The target is a protein listed as Toxin, possibly a single domain of it.

Target sequence: MIKNKSIRYSFKKNEFLKEQRDISFEDVILALESGKLLDDIEHPNKEKYPNQNIFIILIEIKDYVYLVPYVEDDTSIFLKTIIPSRQMNKKYNKGVSK

Starting nanobody binder, numbered sequentially along the chain: EVQLVESGGGLVQPGGSLRLSCAASGGKYPVVRMGWFRQAPGKEREFVAAIKMRRGSTAYADSVKGRFTISADNSKNTAYLQMNSLKPEDTAVYYCAKLGVFGVEDWGQGTLVTVSS

Folding the sequences together gives this model.
């Protein structure tokens, strides 16, 4: 059975993201809730980050695609940060040159 | 909105095998996560198996572990459920589902599996 897992994140990191990047983990949660998950991949540097995965998501209020590194255990998903991706935005967000 | 079409259901004897397919089409983006649920007569729909299509990681209900295998063919946007060592208690309508992080986003129409001698 797939269990509903809680989403967790650092309050301090979230405040940094709001201040420095005008984005938040709440924006990520909304994107996941509204079906904007575009891919779910392993971190490409498996040697340094063997247990880290990445959500690729569209954040509609930004009209842009983001990478959201995360770790996962049996009960929770911990979001690490939120990174804009020009490469993934070009791949998934057609009709907009950004 | 994605359309999910199941196939492969049927009548099989106990101990037999079936392979279900679920093809996804019509969505704007590739399907990231797919799963199978089943509903026996008079019971609630229950989770069977799930797969992250590109990562390949899987999850199974305890009742089917070791007997059922979920797999994916991303070039066809299709998930498969290989069901081995079937028991009468596996009799159900099997539903394919597109999964989000928080639950099912789209359902297929279902395919009936009957395990009976």
């Amino acid at each position: 059975m797939i269990k509903n897992k809680s989403i967790r994140y650092s309050f301090k990191k979230n405040e940094f993201l709001k201040e420095q990047r005008d984005i938040s983990f709440e924006d990520v949660i909304l994107a996941l809730e509204s079906g904007k998950l575009l891919d779910d991949i392993e971190h490409p540097n498996k040697e340094k980050y063997p247990n880290q995965n990445i959500f690729i998501i569209l954040i509609e209020i930004k009209d842009y695609v983001y990478l959201v590194p995360y770790v996962e255990d049996d009960t929770s998903i911990f979001l690490k940060t939120i990174i804009p991706s020009r490469q993934m935005n070009k791949k998934y967000n057609k009709g907009v040159s950004k | 909105e994605v359309q999910l079409v199941e196939s492969g259901g049927g009548l099989v004897q106990p101990g037999g095998s079936l392979r279900l397919s679920c093809a996804a089409s019509g969505g704007k983006y590739p399907v990231v996560r797919m799963g199978w649920f089943r509903q026996a007569p008079g019971k609630e729909r229950e989770f069977v198996a799930a797969i992250k299509m590109r990562r390949g990681s899987t999850a199974y209900a305890d009742s089917v572990k070791g007997r059922f295998t979920i797999s994916a063919d991303n070039s066809k946007n299709t998930a498969y459920l290989q069901m081995n060592s079937l028991k009468p208690e596996d009799t159900a309508v099997y539903y394919c589902a597109k999964l989000g992080v928080f639950g099912v986003e789209d359902w297929g129409q279902g395919t009936l599996v009957t395990v009976s001698s």

All structures and outcomes here are computed by a structure prediction model, not measured, and real binding may differ.

## Design 1

Are R55L, V101W and F102L together expected to increase the binder's affinity for the target?

Result: No; a large decrease is expected. In the starting binder, R55 in CDR2 forms a salt bridge with target D40 and hydrogen bonds with N53 and Y70. In CDR3, V101 touches target L32 and F55, while F102 meets I7, L32 and E33. The variant has no reliable pose, so no single swap can be blamed. The starting binder remains the running best.

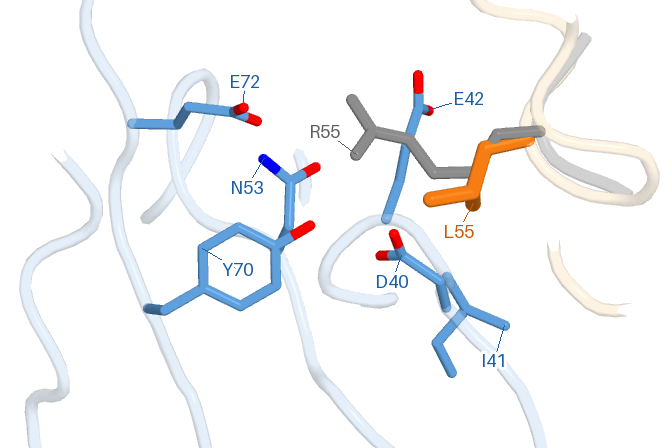
R55L laid onto the earlier pose near target D40, N53 and Y70, with the old side chain gray, the new one orange and target residues blue. Each close-up shows one of several predicted models, with close polar atoms joined by dashes; some don't hold up in repeat predictions, and the text doesn't count them.

## Design 2

Should I expect K52M, in CDR2, to boost binding?

Result: No, expect essentially no change. Methionine still touches target D40 but gives up lysine's salt bridges to D40 and E72, and binder R55 loses its hydrogen bond to target Y70. A long, flexible, neutral side chain seems adequate in this setting, perhaps because R55 still offers D40 a positive partner. The swap is not kept.

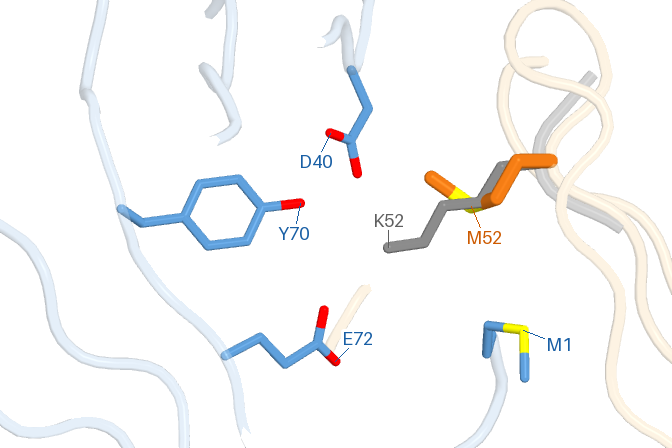
K52M beside target D40, Y70 and E72.

## Design 3

True or false: combining R33Y, R55L and V101W strengthens predicted binding.

Result: True, predicted binding improves. In CDR1, R33 only grazes target I2 and L37, whereas tyrosine lies against L37 and D40 and hydrogen-bonds to D40. Binder L55 gives up arginine's polar bonds but lines target D40, I41, E42 and N53. Binder W101 keeps valine's contacts and also reaches target K3 and I77, although binder F102 loses target I7.

Broader nonpolar contact and a new partner for D40 may outweigh the lost salt bridge, but the credit is shared. All three swaps enter the running best.

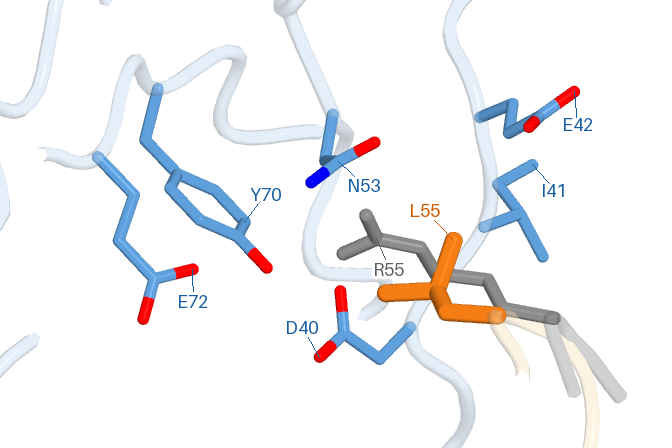
R55L beside target D40, I41, E42 and N53.

## Design 4

Following Y33I, S57T and A59P, how does the binder compare with the running best?

Result: It is predicted to bind far worse. Isoleucine at binder position 33 loses tyrosine's contacts with target L37 and D40, including the hydrogen bond. CDR2 positions 57 and 59 make no lasting target contact before or after. Losing tyrosine's reach and hydroxyl is a plausible cause, though proline could also distort the binder's backbone.

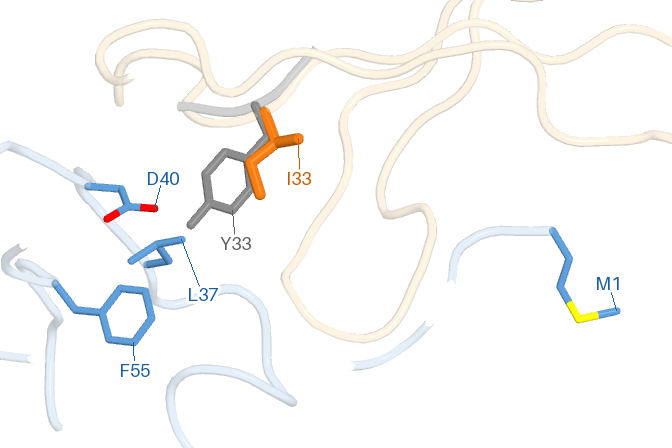
Y33I near target L37 and D40.

## Design 5

Is K52H expected to increase the binder's affinity for the target?

Result: No; a large decrease is expected. Binder K52 forms salt bridges with target D40 and E72, and with histidine the model finds no dependable pose. Histidine is shorter, stiffer and mostly uncharged. Since methionine was tolerated earlier, either shape matters here or lysine's charge has become more important with R55 gone.

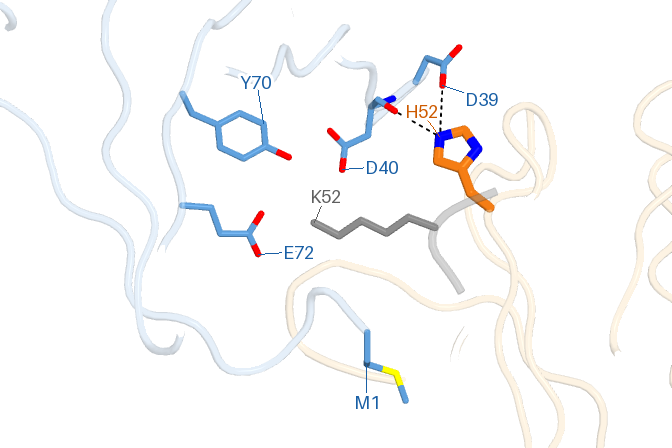
K52H near target D40, Y70 and E72.

## Design 6

Should I expect Y29Q, L55F and G100R together to boost binding?

Result: No, expect a steep decline. Y29 in CDR1 rests against target L38 and Y92, binder L55 lines the D40 to E42 strand, and G100 in CDR3 has no stable contact. The swaps remove one aromatic ring, add another and put a long charged chain in place of glycine. With no trustworthy pose, their effects cannot be separated.

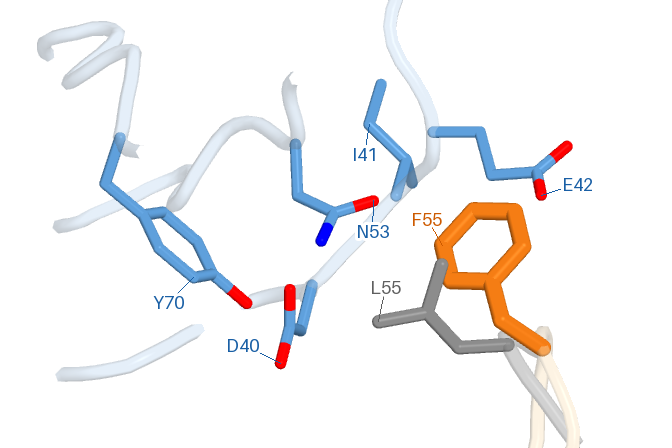
L55F near target D40, I41, E42 and N53.

## Design 7

True or false: combining V32Q, K52L and G100S strengthens predicted binding.

Result: False; predicted binding gets much weaker, and the pose is uncertain. V32 in CDR1 sits against the target's stretch from L37 to D40, and glutamine is longer and polar. Leucine at binder position 52 cannot make lysine's salt bridges, while serine at 100 restricts a flexible backbone. Any of these could contribute.

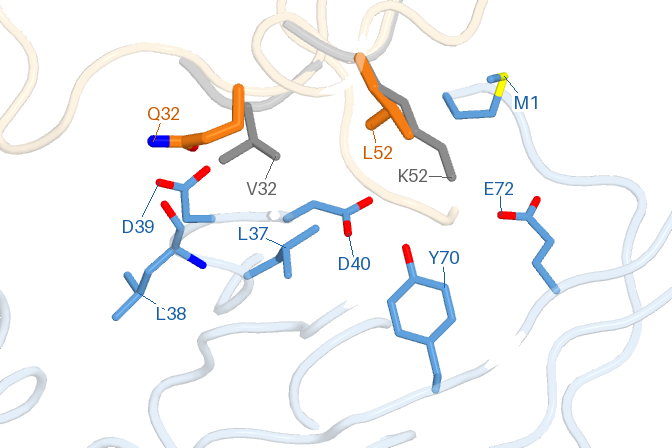
V32Q and K52L laid onto the earlier pose near target L37 to D40 and E72.

## Design 8

Following F102L, how does the binder compare with the running best?

Result: It is predicted to bind better. Binder F102 touches target L32 and E33, while leucine touches K3 and E33. Next door, binder W101 gains target I2, I7 and E33, suggesting that the smaller neighbor lets tryptophan settle in more fully. Binder V32 loses target L38. F102L joins the running best.

This binder differs from Design 1 only by R33Y, so the tyrosine is what separates their very different predictions.

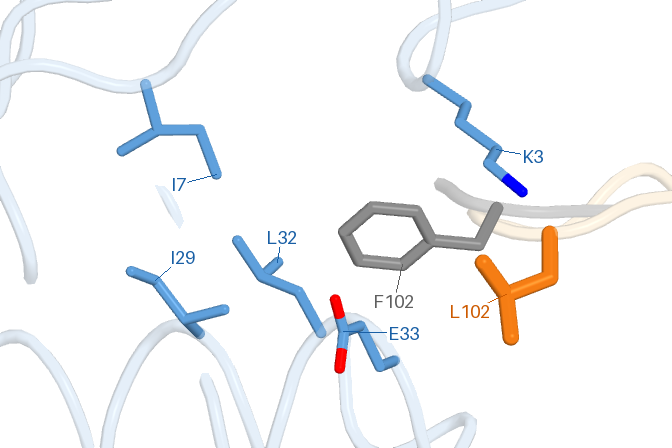
F102L beside target K3, L32 and E33.

## Design 9

Is K52N expected to increase the binder's affinity for the target?

Result: No; a large decrease is expected. Binder K52 now pairs with target E72 alone, and the asparagine variant cannot be placed with confidence. Like histidine, asparagine lacks both the length and the full charge of lysine, whereas the tolerated methionine kept much of the length.

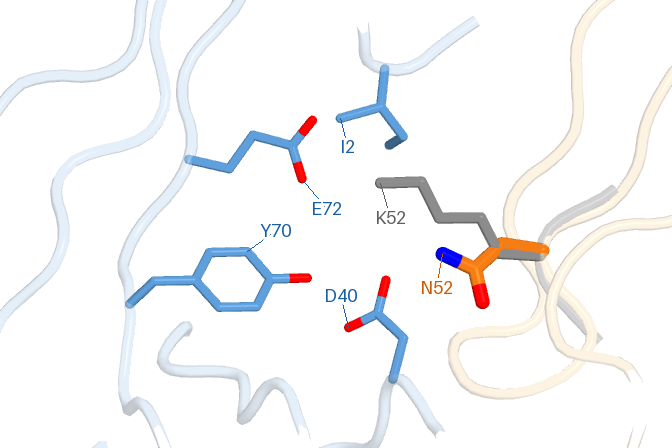
K52N laid onto the earlier pose near target D40 and E72.

## Design 10

Should I expect Y29R, Y33S and L102I together to boost binding?

Result: No, expect a sharp decline, along with a different pose. Binder Y29 touches target L38 and Y92 and hydrogen-bonds to the Y92 backbone. Arginine lands elsewhere, forming a salt bridge with target E42 and hydrogen bonds to the backbone of Y49, P50 and Q52, but lying near the like charge of K46. Binder S33 and I102 hold no steady contacts. The new polar bonds apparently cannot make up for the original interface.

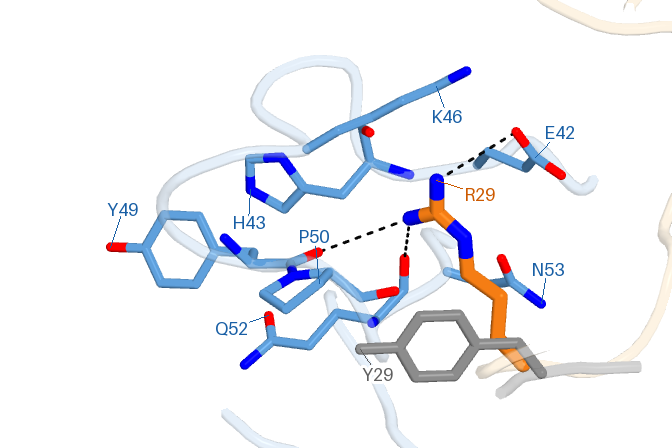
Y29R near target E42, K46 and P50, with the old binder laid onto the new pose.

## Design 11

True or false: combining V32N, W101M and L102D strengthens predicted binding.

Result: False; predicted binding gets much weaker, with no convincing pose. Binder V32, against target D39 and D40, becomes polar. Methionine replaces the broad ring of binder W101, which covers target I2, I7, L32, E33, F55 and I77. Aspartate at 102 would bring a negative charge near target E33. Each could hurt, but none is isolated.

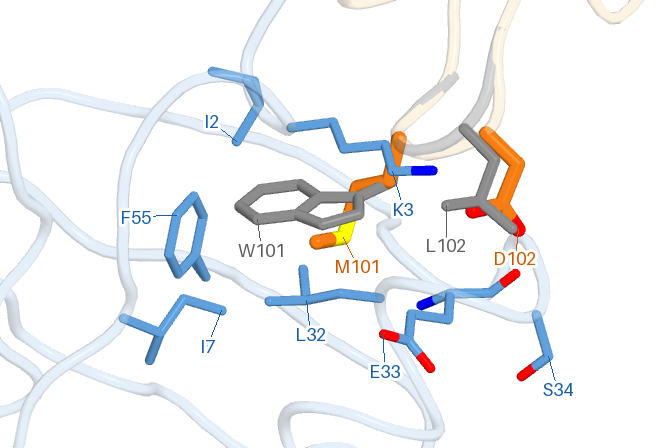
W101M and L102D laid onto the earlier pose near target I7, L32, E33 and F55.

## Design 12

Following Y29M, how does the binder compare with the running best?

Result: It is predicted to bind far worse, and no reliable pose emerges. Methionine is hydrophobic, but it has neither tyrosine's flat ring to lay against target L38 and Y92 nor its hydroxyl for hydrogen bonding. Nonpolar character alone seems insufficient at this site.

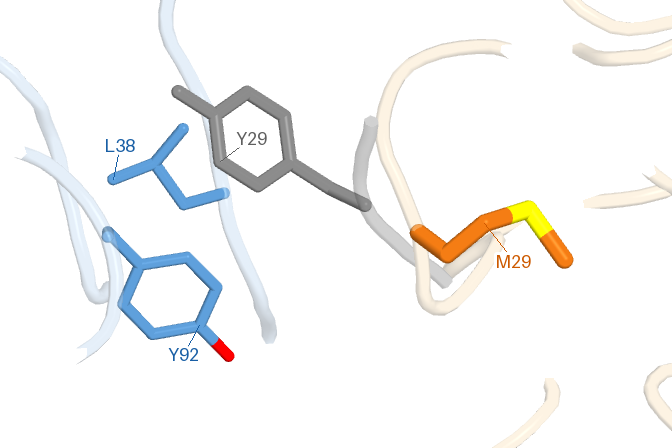
Y29M laid onto the earlier pose near target L38 and Y92.

## Design 13

Is L55H expected to increase the binder's affinity for the target?

Result: No; a large decrease is expected. Histidine keeps target I41 and E42 and hydrogen-bonds to N53, but loses leucine's contact with D40. CDR1 contacts shift too: binder Y29 loses its bond to the target Y92 backbone, V32 trades target D40 for L38, and Y33 leaves target I2. Binder R54 comes near the like charge of target K91. The rigid polar ring may seat the whole binder less well, despite its hydrogen bond.

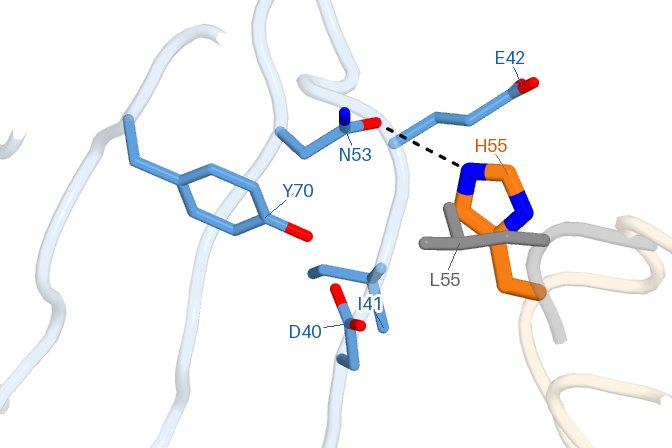
L55H beside target D40, I41, E42 and N53.

## Design 14

Should I expect W101S to boost binding?

Result: No, expect a decline. Serine touches target L32 and hydrogen-bonds to its backbone, but leaves I2, I7, E33, F55 and I77 without tryptophan's cover. This largely hydrophobic patch probably rewards buried surface more than a polar bond, although the binder keeps a pose.

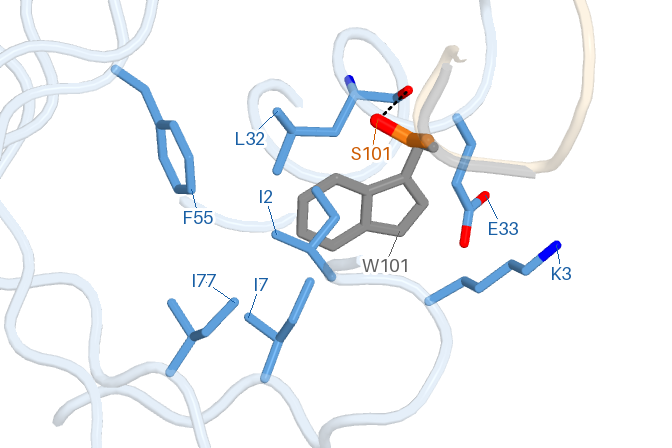
W101S near target I7, L32, F55 and I77.

## Design 15

True or false: Y29G strengthens predicted binding.

Result: False; predicted binding gets much weaker, and the model cannot settle on a pose. Glycine removes the side chain that meets target L38 and Y92, and may loosen CDR1 as well. Together with Y29M, this suggests that the tyrosine anchors the binder.

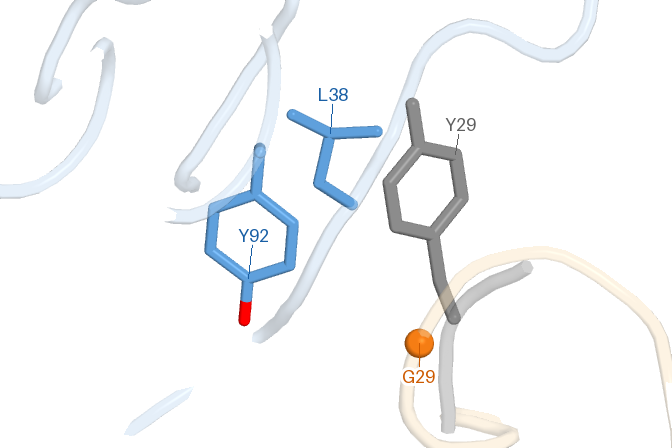
Y29G laid onto the earlier pose near target L38 and Y92.

## Design 16

Following V32Q alone, how does the binder compare with the running best?

Result: It is predicted to bind far worse, again without a dependable pose. Binder V32 fits against target D39 and D40. Although those neighbors are acidic, a polar replacement does not help, perhaps because the space suits a compact, nonpolar side chain. This swap could by itself account for the decline in Design 7.

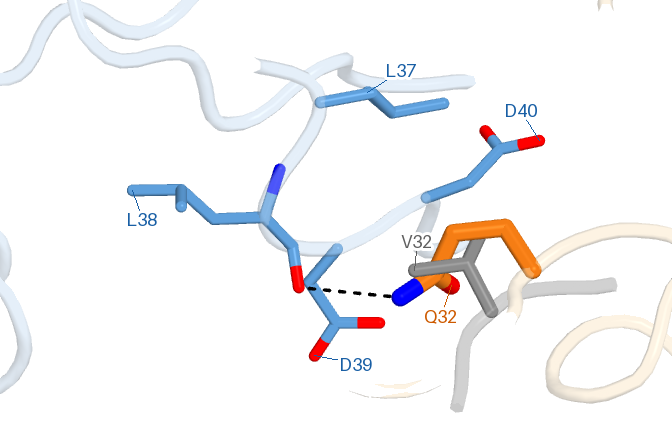
V32Q near target L37, L38, D39 and D40.

## Design 17

Is G103N, in CDR3, expected to increase the binder's affinity for the target?

Result: Yes, an increase is expected. Neither glycine nor asparagine makes a lasting target contact, but binder L99 now touches target I2. Asparagine may steady the loop, though the contacts do not really explain the gain. G103N joins the running best.

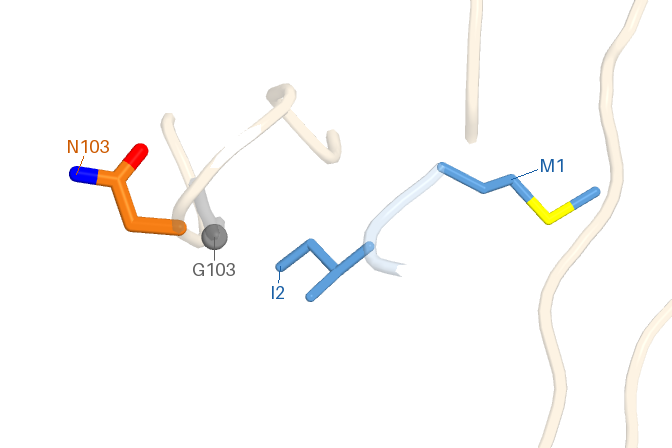
G103N near target M1 and I2.

## What the target wants

The overall best is Design 17, which carries R33Y, R55L, V101W, F102L and G103N. It has a confidently modelled interface and is predicted to bind far better than the starting binder.

Final sequence: EVQLVESGGGLVQPGGSLRLSCAASGGKYPVVYMGWFRQAPGKEREFVAAIKMRLGSTAYADSVKGRFTISADNSKNTAYLQMNSLKPEDTAVYYCAKLGWLNVEDWGQGTLVTVSS

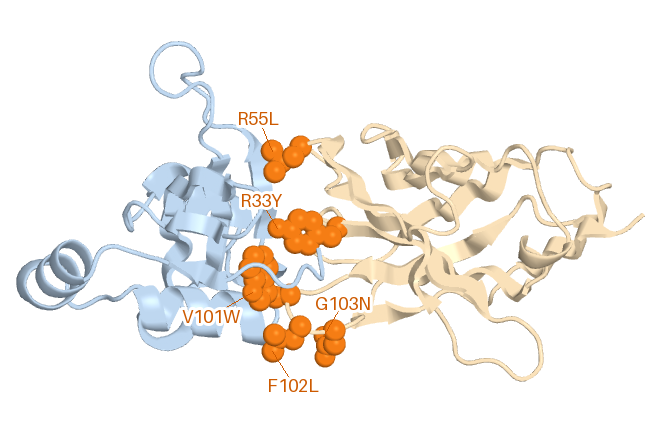
The final complex, with the target pale blue, the binder pale orange and the side chains that differ from the start as orange spheres.

In CDR1, the predictions favor tyrosine at 29 against target L38 and Y92, a compact valine at 32 against target D39 and D40, and tyrosine at 33 to cover target L37 and hydrogen-bond to D40.

In CDR2, they favor lysine at 52 for target E72, with methionine tolerated in the starting binder, and leucine at 55 along the target's D40 to E42 strand. Binder R54 forms a salt bridge with target D39 but was never varied.

In CDR3, they favor tryptophan at 101 over target I7, L32, F55 and I77, with the smaller leucine beside it at 102 and asparagine at 103.

The predictions argue against removing either CDR1 tyrosine, putting a longer polar residue at 32, or placing histidine or asparagine at 52. They also disfavor trading nonpolar contact at 55 or 101 for a hydrogen bond. Context matters throughout: R55L, V101W and F102L together fare poorly with arginine at 33 and well with tyrosine there.